The target was MadC, the malonyl-S-ACP:biotin-protein carboxyltransferase of Malonomonas rubra. The site combined helices bearing several acidic side chains, a largely hydrophobic patch on neighboring strands, and nearby loops. The binder was a nanobody.

Target sequence: AKWTELQDKSFLEATARERAVGIVDEGTFTEFCGPFDKIYSPHLPLMGEAIEYDDGLVAGVGKIGKKPIFVISQEGRFIGGSIGEVSGAKMVKTIQLASDLYEEMVSEKPDLPEEMRPAVVISFETGGVRLHEANAGLLAHAEVMDQIQNCRGRVPIISLIGSRVGCFGGMGFVAAATDVIIMSQFGRLGLTGPEVIEQEMGKDEFDASDRALVYRTTGGKHKYIIGDCNYLAADSIRSFRETTTAVLQKPMEEIETFRRIGSMEKIKEQIELVKLSVSLKPKDSMDVWAHAGNENPESLINMTLDEFLAQAKRLKA

Starting nanobody sequence: EVQLVESGGGVVQPGRSLRLSCAASGFTFSSFYMHWVRQAPGKGLEWIGYIYHSGRTFYNPSLKSLVTISRDDSTNTLYLQMNSLRAEDTAIYYCAKGTPLYEALTKGRSFDYWGKGTLVTVSS

Modelled complex:
Amino acid sequence: AKWTELQDKSFLEATARERAVGIVDEGTFTEFCGPFDKIYSPHLPLMGEAIEYDDGLVAGVGKIGKKPIFVISQEGRFIGGSIGEVSGAKMVKTIQLASDLYEEMVSEKPDLPEEMRPAVVISFETGGVRLHEANAGLLAHAEVMDQIQNCRGRVPIISLIGSRVGCFGGMGFVAAATDVIIMSQFGRLGLTGPEVIEQEMGKDEFDASDRALVYRTTGGKHKYIIGDCNYLAADSIRSFRETTTAVLQKPMEEIETFRRIGSMEKIKEQIELVKLSVSLKPKDSMDVWAHAGNENPESLINMTLDEFLAQAKRLKA
Amino acid sequence: EVQLVESGGGVVQPGRSLRLSCAASGFTFSSFYMHWVRQAPGKGLEWIGYIYHSGRTFYNPSLKSLVTISRDDSTNTLYLQMNSLRAEDTAIYYCAKGTPLYEALTKGRSFDYWGKGTLVTVSS
Repeated sequence: AKWTELQDKSFLEATARERAVGIVDEGTFTEFCGPFDKIYSPHLPLMGEAIEYDDGLVAGVGKIGKKPIFVISQEGRFIGGSIGEVSGAKMVKTIQLASDLYEEMVSEKPDLPEEMRPAVVISFETGGVRLHEANAGLLAHAEVMDQIQNCRGRVPIISLIGSRVGCFGGMGFVAAATDVIIMSQFGRLGLTGPEVIEQEMGKDEFDASDRALVYRTTGGKHKYIIGDCNYLAADSIRSFRETTTAVLQKPMEEIETFRRIGSMEKIKEQIELVKLSVSLKPKDSMDVWAHAGNENPESLINMTLDEFLAQAKRLKA
Repeated sequence: EVQLVESGGGVVQPGRSLRLSCAASGFTFSSFYMHWVRQAPGKGLEWIGYIYHSGRTFYNPSLKSLVTISRDDSTNTLYLQMNSLRAEDTAIYYCAKGTPLYEALTKGRSFDYWGKGTLVTVSS
């Protein structure tokens, strides 16, 4: 499909490749080791060991303006988006290349303009580790976390969550470690599970076995209200691209504040909202929204995105 | 002007080790990744590996156990350590300056300058 047509495509319904191509500027995406690449080229050694197929993960580099954007896009249609040896290696190496590029650029120009700073965009679509490659998948999670840490303060990493499978399992922790999380209302994220809150607060204060409570807390609108994600986008590639672009125009120092502010204060806010949800025994997120100050929560479902964001800022306090 | 001068070649017996050097000038050596490439008699070019400006290395899988690339940014020198040499390792060895990384990833040119090479002959 033409790039301009991709912009109006549903992010939920798009393929991993359509999401990757559509997020960056028209004509700028270069994919690493596509599904039909079976030949070694001079550029494959930059990825490390040879990778003969995409293994359910699209990786590459493009641009937004002057800014190099390394894109990682998971395909849930391939074994549920599960992480295996090849896809794990592609993810790790792509993030590593972004930091390598940053170091090269700063070495050449110590006062590198913010508009030229490389960034990483990860479009998640995964249920977690691939069972038949579990050891390799778990190692990849650890290596990805190492690369994310290596990028902190230098290369911003943006998570996009709006695909059909969502972002669950160990990749929920990976997403939490990135600088900014953008979700659509259809996105699902198993980020801060009740078990983590239970561990910090004790079982007497929070019962992680309440499956109805856990289920109600994964959606994009709810996640935005409780602070588990930073931005809410409409279900289109255009909306995710525009939101990503706006975030990446911010100085790195500002981008970092989204992460630092959220680690401790967000956990406290999450705990208080979960306690409230349990005490109210709500049926869905609308009851939580009503208690938090929205007197007509059903209207939130039918609002335009702009109207919802205005209301949500008051609730998010 | 970019200059790359390889040295350390010569005749060596099978099973022995050899260390090649590459003296670089005319560019900010510490800012760029560097390659080693070789060409055996009558054969095409064979990429050996590269080293990033950070020191991290990547190797041709077929040569990975035989070679080590290192760099000394204080002397602008690139090194290739070769072990357990075989007759088939007889070649002219070149060092090459890496193309800026973004260009390399997007435009298919891995290096933009290379030296005249140094001959290594592995024979008894």

Residues are numbered sequentially along each chain, not by an antibody scheme. All structures and outcomes came from a predictive model, and real binding may differ.

## Step 1: R56Y and F58K

Both changes fell in the binder's CDR2. R56 had formed a salt bridge with target D100 and a hydrogen bond with Q96, while F58 had rested against target G48 and K93. Predicted affinity fell, and the starting design remained the running best. K58 paired with target E49, but Y56 only grazed the surface. The new salt bridge apparently could not make up for the arginine's lost interactions.

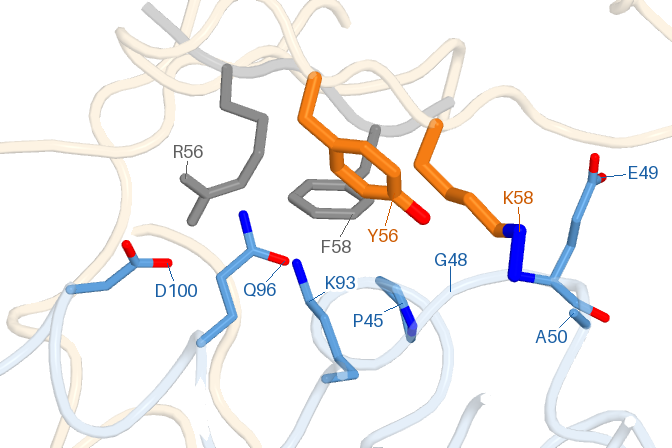
R56Y and F58K near target E49, K93, Q96 and D100, with old side chains gray, new ones orange and target residues blue. Only one of the repeated predictions is pictured each time, with dashes for its possible hydrogen bonds; the description keeps to bonds found in a majority of the models.

## Step 2: F32Y and R109L

Binder F32, in CDR1, had lain against target E108, whereas R109, in CDR3, had no stable partner. The variant scored slightly below the running best and was dropped. L109 reached target P45 and L46, but Y32 made little contact, and binder S31 and Y50 each lost a hydrogen bond. These losses may have offset the added hydrophobic contact.

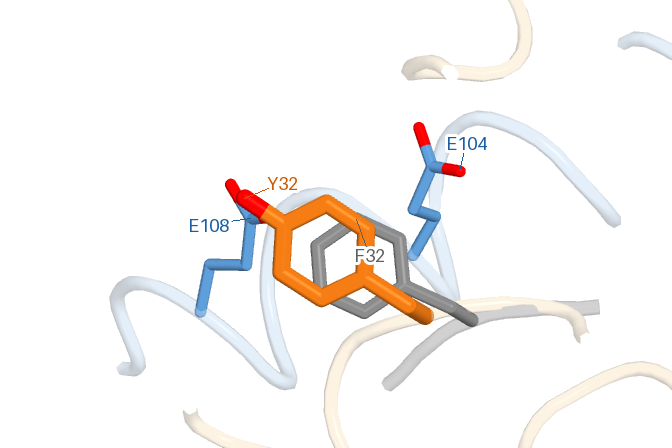
F32Y beside target E104 and E108.

## Step 3: F32W

Tryptophan replaced the binder phenylalanine that touched target E108. Predicted affinity was essentially unchanged, so the change was not kept. In a shifted pose, W32 contacted target E104 and hydrogen-bonded to E108, while binder S31 lost its bonds to target S107 and E108. The larger ring seemed to trade one set of interactions for another.

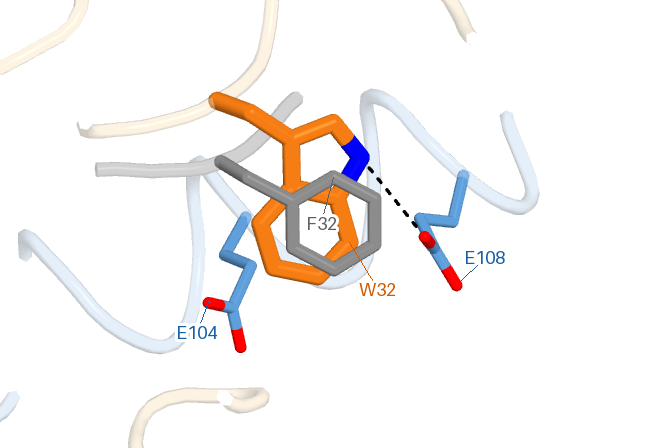
F32W with target E104 and E108.

## Step 4: F32Y and Y33H

Two adjacent CDR1 rings changed: F32, which touched target E108, and Y33, which touched target L46. The pair was computed to be slightly unfavorable and was set aside. Y32 hydrogen-bonded to E108, but H33 found no lasting contact, the pose moved, and binder Y50 lost its bonds to the target backbone. Histidine was perhaps too small and polar to cover the leucine.

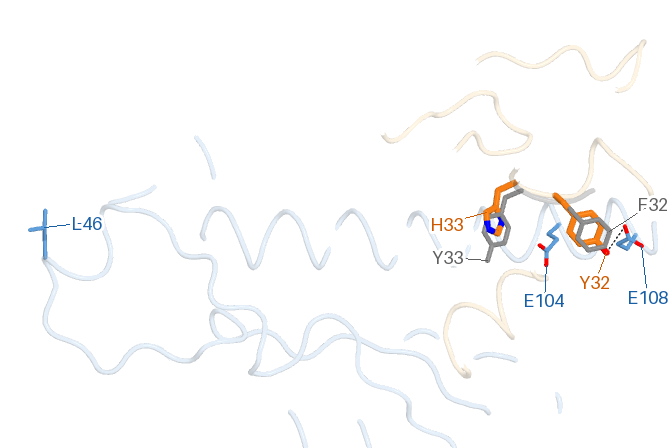
F32Y and Y33H with target L46, E104 and E108.

## Step 5: F32Y and Y33W

The same binder residues, resting on target E108 and L46, now became tyrosine and tryptophan. Predicted affinity rose, and this design became the running best. The new rings kept the same partners, so the contacts alone did not explain the gain. Since steps 4 and 5 differed only at position 33, tryptophan suited this setting better than histidine, possibly by burying more of L46.

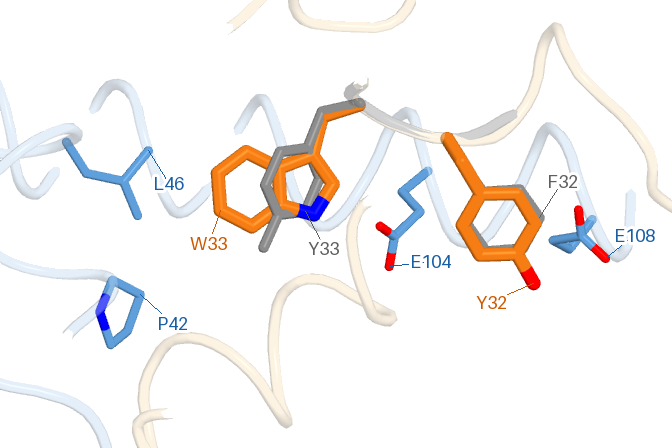
F32Y and Y33W with target P42, L46, E104 and E108.

## Step 6: W33Y and K97T

Binder W33, which lay on target L46, reverted to tyrosine, and K97, at the base of CDR3 with no persistent target contact, became threonine. The changes were predicted to weaken binding greatly and were discarded. The nanobody could no longer be placed reliably, leaving no contacts to interpret. K97 may have supported the loop's shape, but its effect could not be separated from the reversion.

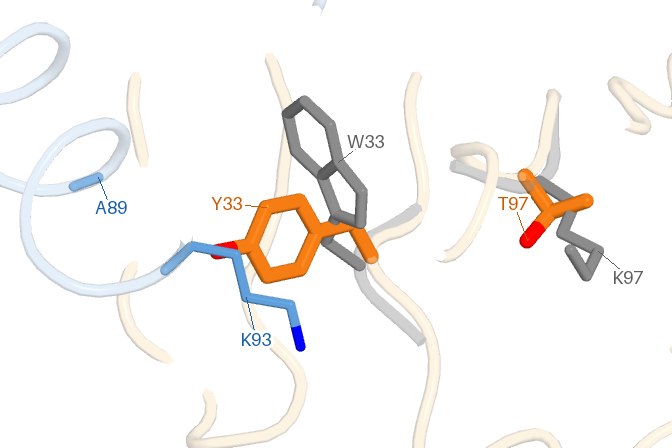
W33Y and K97T, with the old binder superimposed on the new pose near target A89 and K93.

## Step 7: W33Y and H53Y

The same reversion beside target L46 was combined with a change at CDR2 residue H53, which had contacted target E103 and E104. Predicted affinity was far lower, and the running best stood. No dependable pose emerged. A bulkier ring might have fitted poorly against the target helix, although no contacts were available to support that idea.

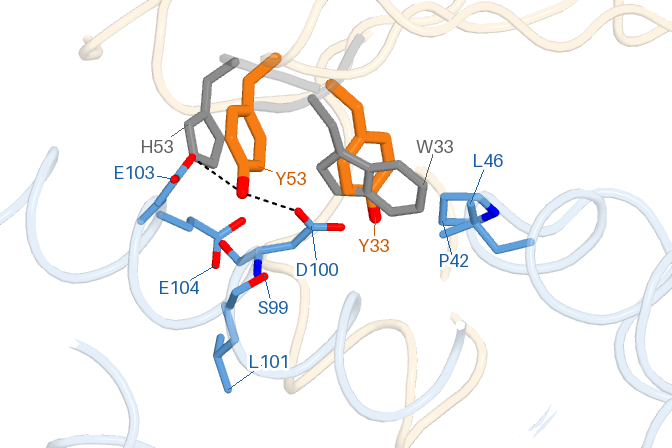
W33Y and H53Y with target residues including L46, D100, E103 and E104.

## Step 8: W33Y and H35G

Tyrosine again replaced the tryptophan on target L46, while binder H35, a CDR1 residue without a regular target partner, became glycine. This variant scored far below the running best and was rejected. Its placement was also uncertain. Glycine removes a side chain and frees the backbone, so it could have loosened the support beneath the binding loops.

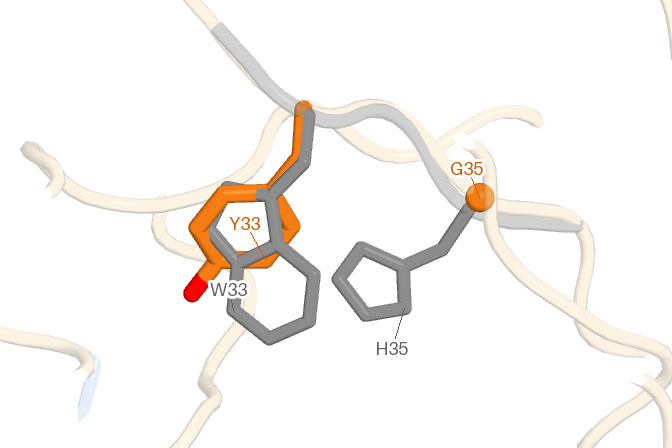
W33Y and H35G, with the old binder overlaid on the new pose and no target residue near enough to draw.

## Step 9: W33Y and Y102F

The reversion at target L46 was next paired with removal of the hydroxyl from CDR3 residue Y102, which sat among target V61, K63, P68 and L101. Predicted affinity was higher, and both changes entered the running best.

F102 kept the same neighbors, but the pose shifted. Binder Y33 now hydrogen-bonded to target D100, Y32 to target E108, and Y52 to target E103 and the D100 backbone. Phenylalanine plausibly suited the mostly nonpolar patch, while the tyrosines could donate bonds to the acidic helix. Neither change was isolated, but tryptophan was evidently not required at position 33.

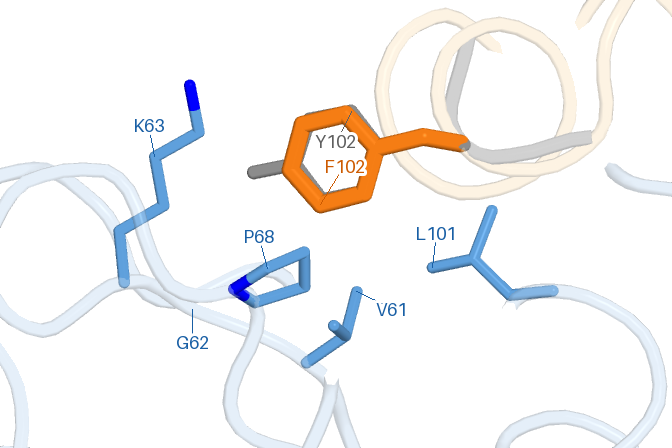
Y102F among target V61, G62, K63, P68 and L101.

## Step 10: F102Y and T106Q

In CDR3, F102 regained its hydroxyl within the nonpolar patch, and T106, which had brushed target T30 and V61, became glutamine. Predicted affinity fell sharply, and neither change was retained. The model settled on no trustworthy arrangement. Added bulk and polarity around the patch may have been responsible.

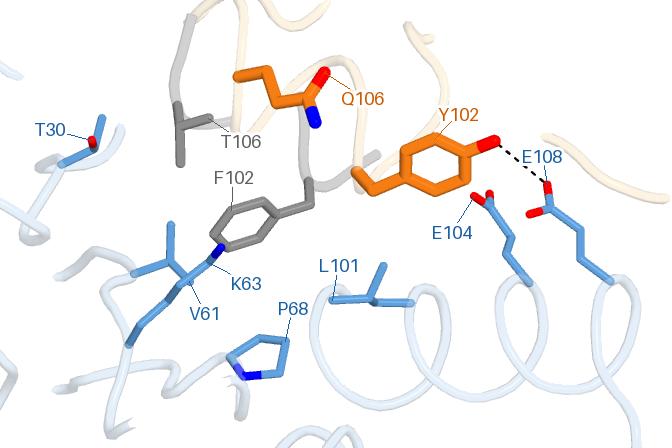
F102Y and T106Q with target residues including T30, V61, K63, P68 and L101.

## Step 11: R56Q and F102Y

Glutamine replaced binder R56, the partner of target Q96 and D100, and tyrosine replaced F102 in the patch around target V61. The combination was computed to be strongly unfavorable, leaving the running best in place. The pose was too uncertain to read. Neutral glutamine cannot form the arginine's salt bridge, which was one possible cause alongside the restored hydroxyl.

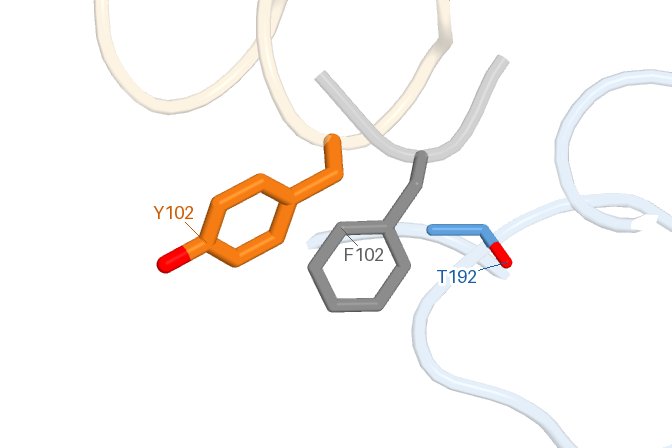
F102Y, with the old binder superimposed on the new pose near target T192.

## Step 12: R56K and F102Y

Lysine preserved the positive charge at binder position 56, where arginine had engaged target Q96 and D100, and F102 in the nonpolar patch again became tyrosine. The design scored far below the running best and was dropped. Y102 retained the same neighbors, but K56 only skimmed Q96 and formed no salt bridge. Charge alone seemed insufficient without arginine's reach and branched hydrogen-bonding group, though F102Y may have shared the blame.

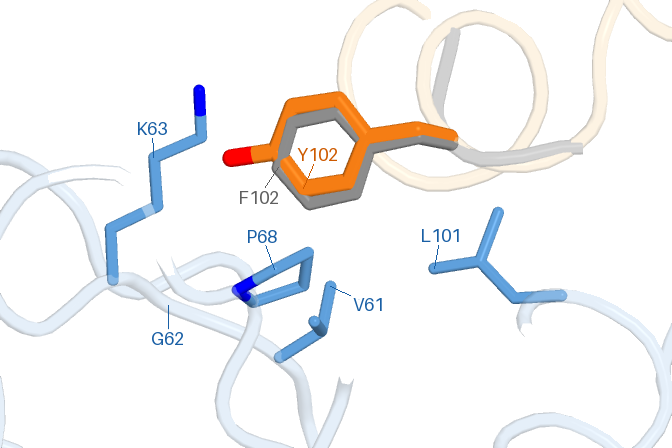
F102Y among target V61, G62, K63, P68 and L101.

## Step 13: T28R, F58E and S110A

Each CDR received a change. Binder T28 had lightly touched target S107 and E108, F58 had rested on target P45, and S110 had grazed target S41. Together the changes were predicted to strengthen binding, and all were carried forward.

R28 formed a salt bridge with target E108 and a hydrogen bond to the S107 backbone, and E58 paired with target K93. A110 made only marginal contact with target P42. The complementary charges were the likeliest source of the gain, although none of the changes was tested alone.

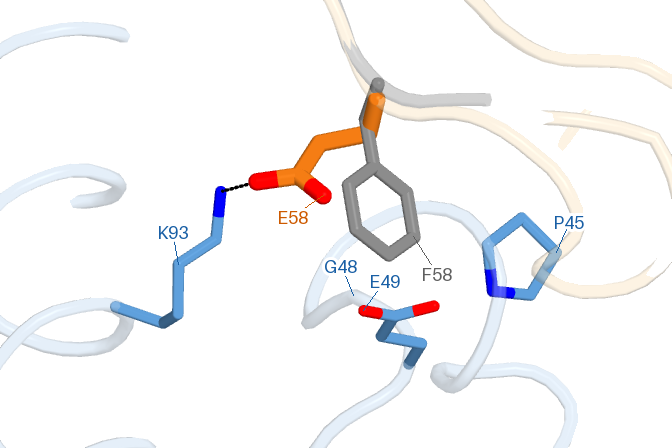
F58E with target P45, G48, E49 and K93.

## Step 14: Y50N and F102Y

Binder Y50, in CDR2, had hydrogen-bonded to target K93, and F102 still lay against target V61, K63, P68 and L101. With asparagine and tyrosine in their places, predicted affinity was lower, and the pair was not adopted. The pose shifted and N50 made no consistent contact, probably because it was too short, while Y102 stayed in the patch. Every return to Y102 had fared worse, but always in the company of another change.

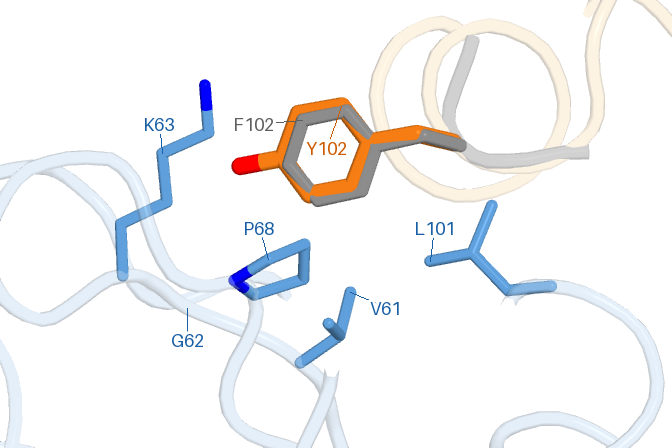
F102Y beside target V61, G62, K63, P68 and L101.

## The resulting design

The best design overall came from step 13 and carried T28R, F32Y, F58E, Y102F and S110A. Its predicted affinity was far higher than that of the start, although its interface was modelled with only moderate confidence.

Final nanobody sequence: EVQLVESGGGVVQPGRSLRLSCAASGFRFSSYYMHWVRQAPGKGLEWIGYIYHSGRTEYNPSLKSLVTISRDDSTNTLYLQMNSLRAEDTAIYYCAKGTPLFEALTKGRAFDYWGKGTLVTVSS

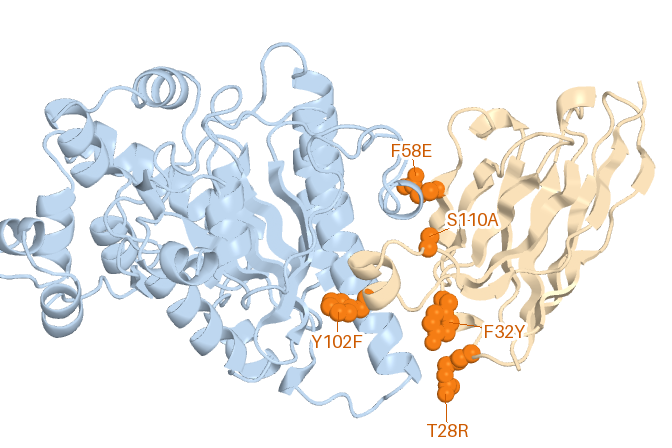
The final complex, with the target pale blue, the binder pale orange and side chains that differ from the start as orange spheres.

The predictions favored a binder that met the target's acidic helix with arginines and tyrosines. Binder R56 paired with target D100 and binder R28 with target E108, while tyrosines at 32, 33 and 52 hydrogen-bonded along the same helix. Target K93 was matched by glutamate at binder position 58 and tyrosine at 50. The hydrophobic surface was best served by nonpolar side chains: binder L101 against target L97 and L101, F102 against target V61 and P68, L105 against target F32 and F70, and framework W47 on target P45.

The predictions disfavored designs that replaced binder R56, even with lysine, shortened Y50, put histidine at 33 or restored the hydroxyl at 102. They also suggested caution at binder H35, H53, K97 and T106, even where target contact was slight or absent. Because these changes were made in combination, the preferences applied most securely to the combinations tested.